Engineer: The site on our target, a nuclear transport factor 2 family protein from Tistrella, mixes hydrophobic side chains with acidic groups and exposed backbone. How does a helical minibinder cover the greasy parts while satisfying the polar ones?

Target: MSAHPPRLISPAPVIRHWITAVNTGNSEALRACFATDAIVTDGSRTIRGLPSIGAWAAHEIFAPRLSMHPIMGREHDDGSDQLVDMLVDGDIDRTGLPDPLIMTLRFTITGALIARLVITLSQRQ

Starting binder: NNYKISKKLSIKSLKLLEKVKELKDEKLLKKAEKNAEAAKKVFKKIEDKGYSESDGGVGMLMDAAIQYLEQQFEEIKKEFEEKKKKQ

Analyst: We can weigh each edit against the reference, the best design so far, which is initially your starting binder. Structures and binding changes all come from computation, with nothing measured in the lab.

Engineer: The first trial combines Lys7Ser and Asp63Thr. Binder Lys7 hydrogen-bonds to the target backbone at Asp93 and Thr95, while Asp63 sits near target Asp42. True or false: these edits cost binding.

Analyst: False; predicted binding is retained. Ser7 keeps the Thr95 bond, and Thr63 bonds to target Asp42 and Gly43. Relief of charge repulsion may offset the lost Asp93 bond. Ties leave the reference unchanged.

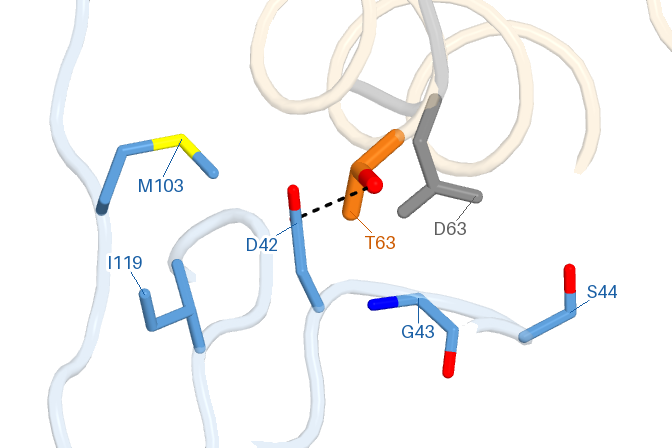
Asp63Thr near target Asp42, Gly43 and Ser44, with the old side chain gray, the new one orange and target residues blue. Dashes in these pictures mark polar contacts in a single prediction; the discussion ignores those that don't recur across predictions.

Engineer: Rate Lys41Ile, at a second-helix position with no steady target contact, as positive, negative or null for affinity.

Analyst: Null, the model suggests. Isoleucine makes no lasting contact either, so its hydrophobicity probably goes unused.

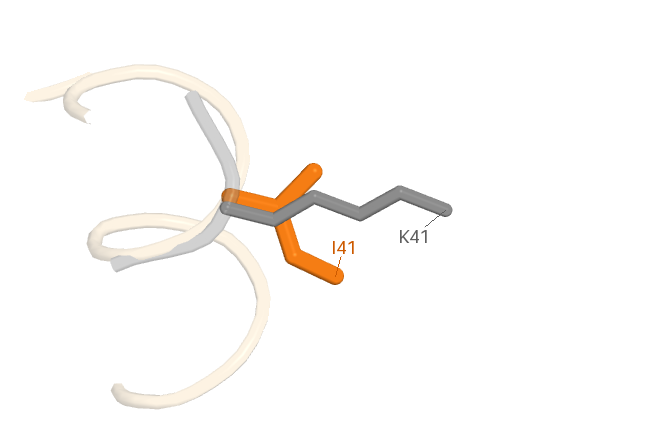
Lys41Ile, with no target residue near enough to draw.

Engineer: Before I order Lys7Ala with Ile11Leu, do they hurt? Both first-helix residues rest against target Thr95.

Analyst: No, they are predicted to be essentially neutral. Both replacements still touch Thr95. Alanine gives up the lysine's hydrogen bonds, which therefore seem dispensable.

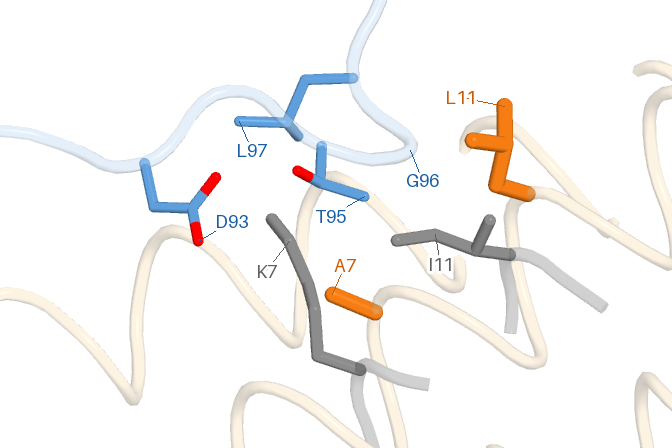
Lys7Ala and Ile11Leu beside target Asp93 and Thr95.

Engineer: Binder Lys49 is clear of the target, and loop residue Gly57 grazes target His59 and Glu60. True or false: Lys49Glu with Gly57Tyr weakens binding.

Analyst: False; modelled binding holds. Glu49 finds no partner and Tyr57 only brushes His59, so the ring probably buries little surface.

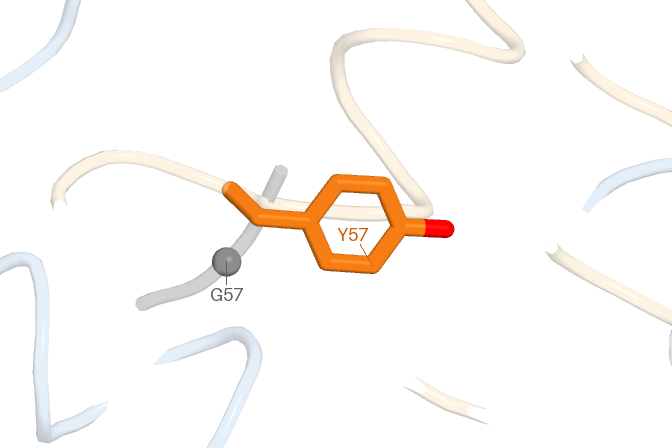
Gly57Tyr, with the old binder overlaid on the new pose and no target residue close enough to show.

Engineer: How would you rate Gly57Arg alone, replacing that same glancing contact?

Analyst: Most likely null, by prediction. Arginine could pair with target Glu60, but it settles on no target residue.

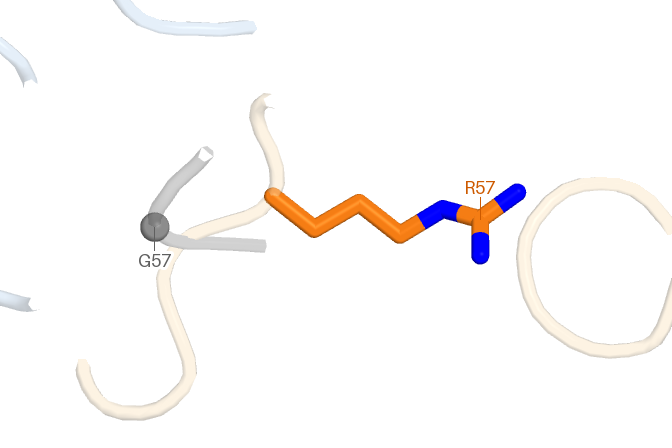
Gly57Arg, with the old binder overlaid on the new pose and no target residue within drawing range.

Engineer: Would ordering Ser54Arg with Tyr68Glu hurt? Loop residue Ser54 has no stable contact; Tyr68, in the binder's third helix, lies against target Leu97, Pro98 and Leu121.

Analyst: Yes, predicted binding suffers, so the reference stays. Arg54 skims target His59. Glu68 forms a salt bridge with target Arg124 but abandons the hydrophobic patch. That trade is the likely cause, though the paired edits leave it unproven.

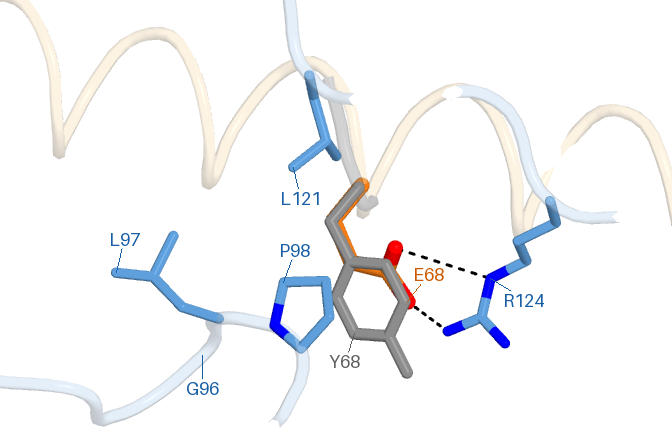
Tyr68Glu among target Leu97, Pro98, Leu121 and Arg124.

Engineer: True or false: Lys24Gly with Gly56Tyr costs binding. Neither binder loop residue holds a target contact.

Analyst: False; binding is expected to stay level. Gly24 remains apart, while Tyr56 leans on target His59 and adds a backbone hydrogen bond to it. The contacts don't explain why this brings no gain.

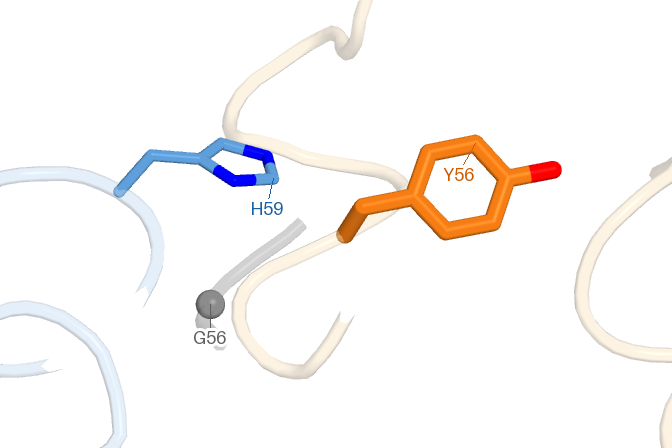
Gly56Tyr beside target His59, with the old binder overlaid on the new pose.

Engineer: Positive, negative or null for Ile11Lys with Gly56Glu? Binder Ile11 touches target Thr95, and Gly56 has no regular partner.

Analyst: Null is the prediction. Lys11 still meets Thr95, plausibly through its hydrocarbon stem, and Glu56 reaches target Ala63 without evident benefit.

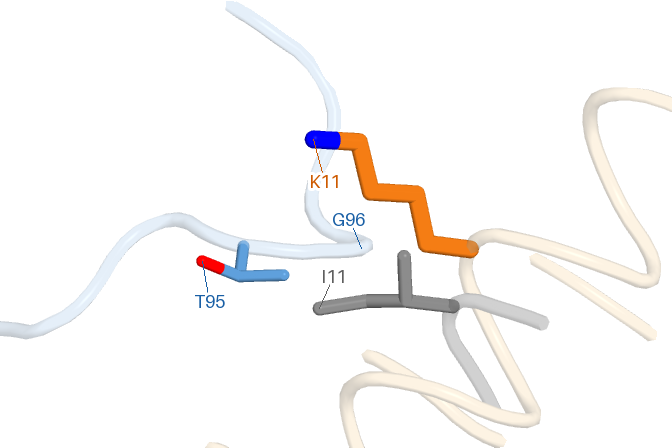
Ile11Lys near target Thr95 and Gly96.

Engineer: Before Tyr51Phe goes on the order sheet, does it hurt? This binder loop tyrosine contacts target Ala55, Trp56 and His59.

Analyst: No, it is computed to be about neutral. Phe51 sits against target Arg45 and His59, suggesting that neither the hydroxyl nor the ring's exact placement matters much.

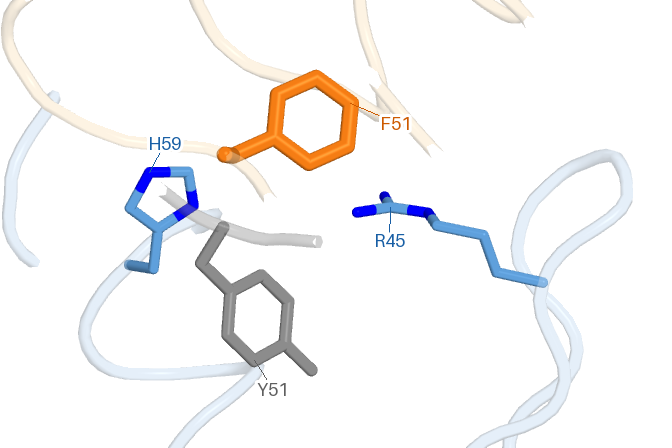
Tyr51Phe with target Arg45 and His59, the old binder overlaid on the new pose.

Engineer: True or false: Glu47Gln with Tyr51Glu loses binding. Binder Glu47 hydrogen-bonds to target Ser44 and touches Arg45; Tyr51 has the ring contacts just described.

Analyst: False; predicted binding survives. Gln47 preserves the Ser44 bond, but Glu51 has no steady contact. Apparently the ring contributes little.

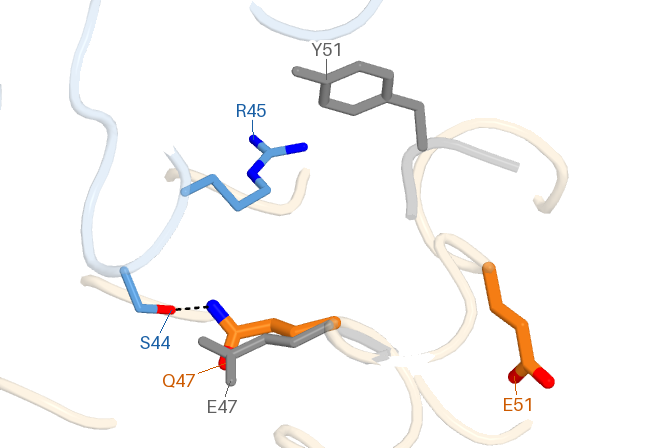
Tyr51Glu and Glu47Gln near target Ser44 and Arg45, with the old binder overlaid on the new pose.

Engineer: Rate Tyr51His with Gly57Asn. Both old residues reach target His59, the glycine only faintly.

Analyst: Probably null in the model. His51 makes no persistent contact, and Asn57 just grazes target His59 and Glu60. Both positions look peripheral.

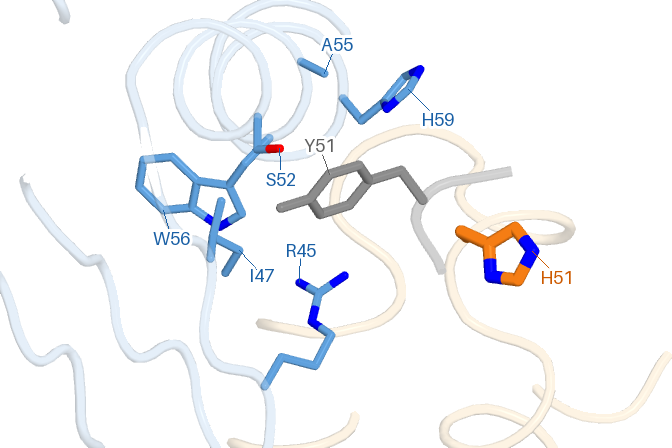
Tyr51His with target Arg45, Ala55, Trp56 and His59.

Engineer: Would Ile11Asn with Ser54Glu hurt if I ordered them? Binder Ile11 leans on target Thr95, and Ser54 is unengaged.

Analyst: No, the predicted effect is essentially neutral. Asn11 keeps the contact and Glu54 makes none. Thr95 seems content with polar or hydrophobic neighbors.

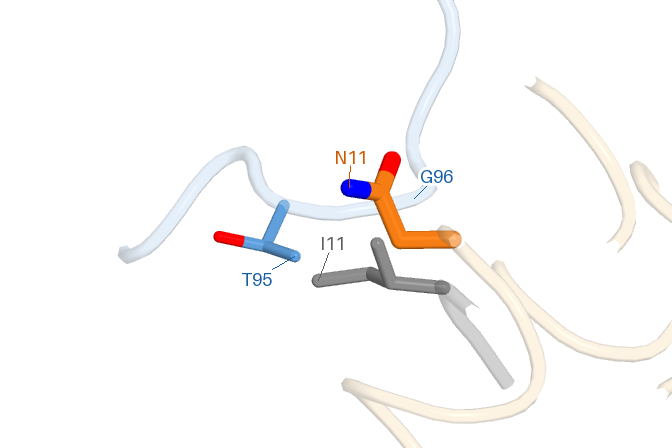
Ile11Asn next to target Thr95 and Gly96.

Engineer: True or false: Gln71Asp costs binding. This third-helix glutamine lightly brushes target Leu121, Ser122 and Gln123.

Analyst: False; computed binding is maintained. The shorter aspartate only skims Leu121, and there was probably little to lose.

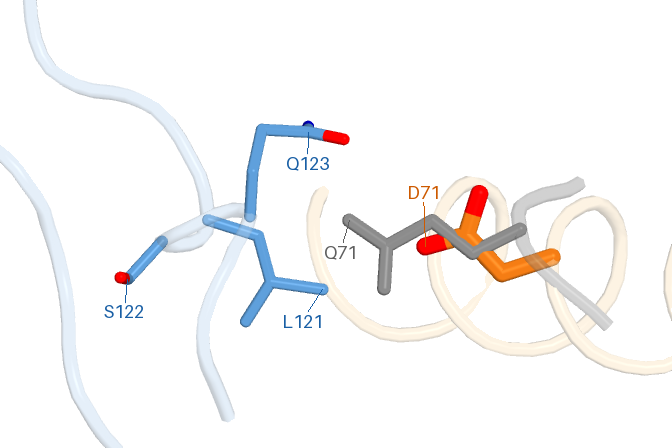
Gln71Asp alongside target Leu121, Ser122 and Gln123.

Engineer: Rate Glu47Lys with Tyr68Lys. Binder Glu47 meets target Ser44 and Arg45, while Tyr68 covers target Leu97, Pro98 and Leu121.

Analyst: Negative, the prediction says, so neither is kept. Lys47 still bonds to Ser44. Lys68 touches Leu97 and Pro98 and bonds to the Leu97 backbone, but misses Leu121. Both charged replacements at 68 lose that leucine, which suggests the ring's coverage matters, although Lys47 near target Arg45 could also contribute.

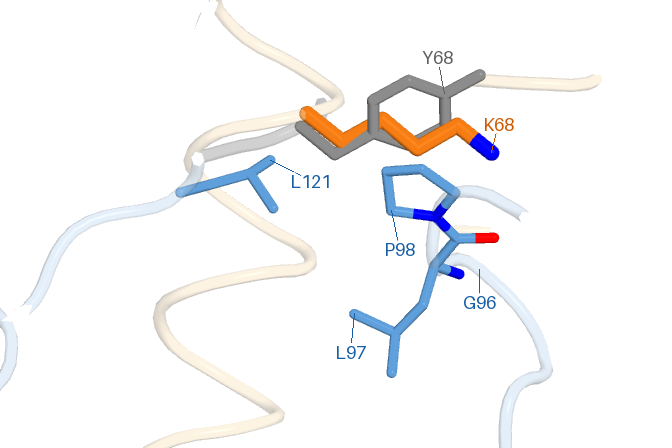
Tyr68Lys against target Leu97, Pro98 and Leu121.

Engineer: Before I order Lys7Gln with Gln71Leu, is binding harmed? Binder Lys7 bonds to the target's Asp93 and Thr95 backbone, and Gln71 hardly reaches Leu121 through Gln123.

Analyst: No, it is predicted to be about the same. Gln7 bonds to Asp93 and the Thr95 backbone, while Leu71 remains marginal, probably too exposed to profit from being hydrophobic.

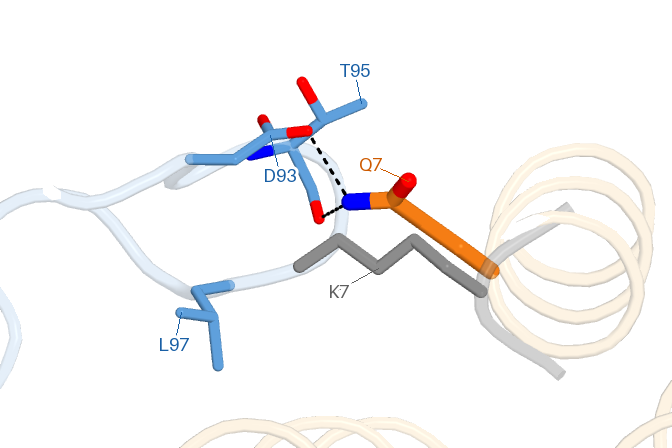
Lys7Gln by target Asp93, Thr95 and Leu97.

Engineer: True or false: Leu61Met costs binding. This leucine in the binder's third helix rests on target Ile92.

Analyst: False; it gains predicted binding and becomes the reference. Met61 retains Ile92 and also reaches target Leu97 and Leu101. Its longer, unbranched side chain probably fits this hydrophobic cluster more fully. Contacts also shift elsewhere, including around binder residues 60, 63 and 71.

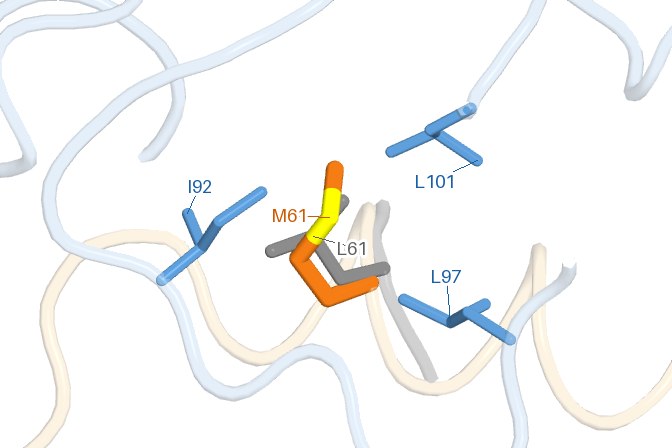
Leu61Met among target Ile92, Leu97 and Leu101.

Engineer: On that reference, rate Met60Glu with Gln71Tyr. Binder Met60 contacts target Asp42, Trp56, Glu60 and Leu66, with a backbone bond to Glu60. Gln71 now bonds to the target's Ser122 backbone and touches Gln123.

Analyst: Strongly negative in the prediction, and both are dropped. The model cannot place the binder reliably, so there are no new contacts to read. I suspect Met60Glu, which would bury a negative charge near the target's Asp42 and Glu60. Position 71 tolerates other edits, but tyrosine there cannot be cleared.

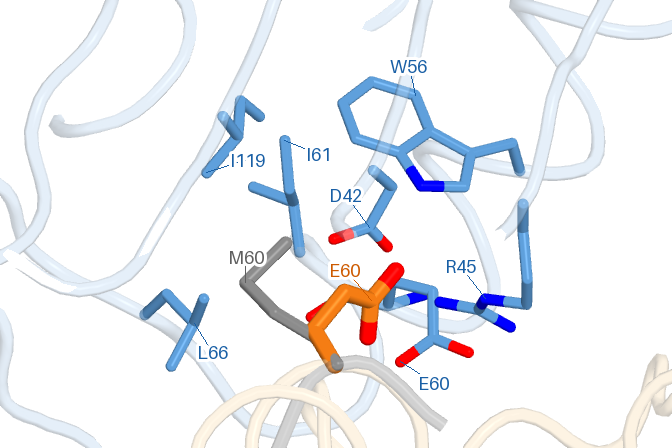
Met60Glu, overlaid on the earlier design's pose, amid target Asp42, Trp56, Glu60 and Leu66.

Engineer: Would ordering Gly59Pro with Asp63Asn hurt? Binder Gly59 starts the third helix and makes a backbone bond to target Glu60. Asp63 now touches target Gly43 and hydrogen-bonds to Ser44.

Analyst: No, they are predicted to help, and both join Met61 in the reference. Pro59 nestles against target His59 and Glu60, and binder Val58 gains contact with target Glu60 and Pro64. Asn63 bonds to the side chain and backbone of target Asp42. Proline may stiffen the helix start, while the amide replaces repulsion with hydrogen bonding. Neither can take sole credit, and the earlier tie with Thr63 suggests that removing the charge may not suffice.

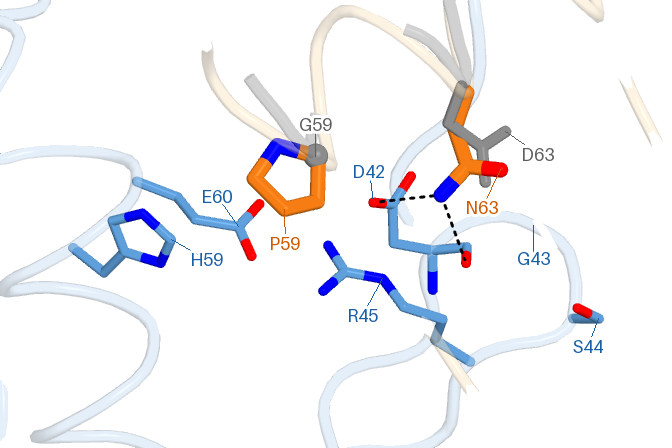
Asp63Asn and Gly59Pro with target Asp42, Ser44, His59 and Glu60.

Engineer: Which design comes out best overall?

Analyst: The one carrying Gly59Pro, Leu61Met and Asp63Asn. Its predicted binding is far better than the start's, and its interface is confidently modelled.

Final binder: NNYKISKKLSIKSLKLLEKVKELKDEKLLKKAEKNAEAAKKVFKKIEDKGYSESDGGVPMMMNAAIQYLEQQFEEIKKEFEEKKKKQ

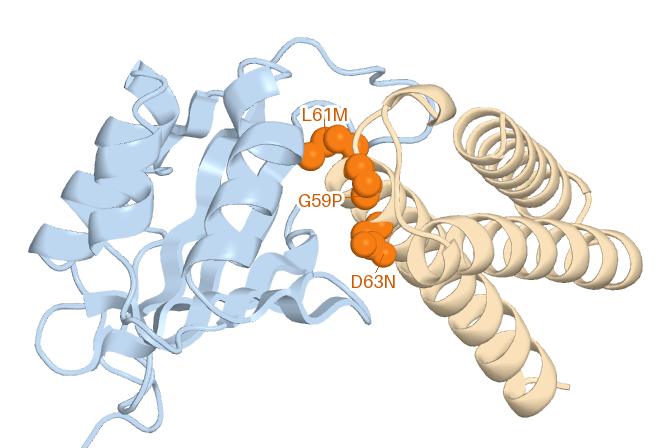
The final complex, with the target pale blue, the binder pale orange and side chains that differ from the start as orange spheres.

Engineer: So what does this target want from a binder?

Analyst: The predictions favor an interface carried by the binder's third helix. The clearest preference is methionine at 61, reaching target Ile92, Leu97 and Leu101. Paired edits support an aromatic ring at 68 over target Leu97, Pro98 and Leu121, hydrophobic Met60 near target Ile119, and proline at 59 together with a neutral amide at 63 facing target Asp42. Binder Ala64 against target Met103 and Gln67 bonding to the target's Leu121 backbone complete that face, though neither is varied.

Binder positions 7, 11, 51, 56, 57 and 71 accept varied chemistry without predicted gain. The predictions advise against an acid at 60 and either charge at 68, where a new salt bridge or hydrogen bond seems a poor exchange for hydrophobic coverage.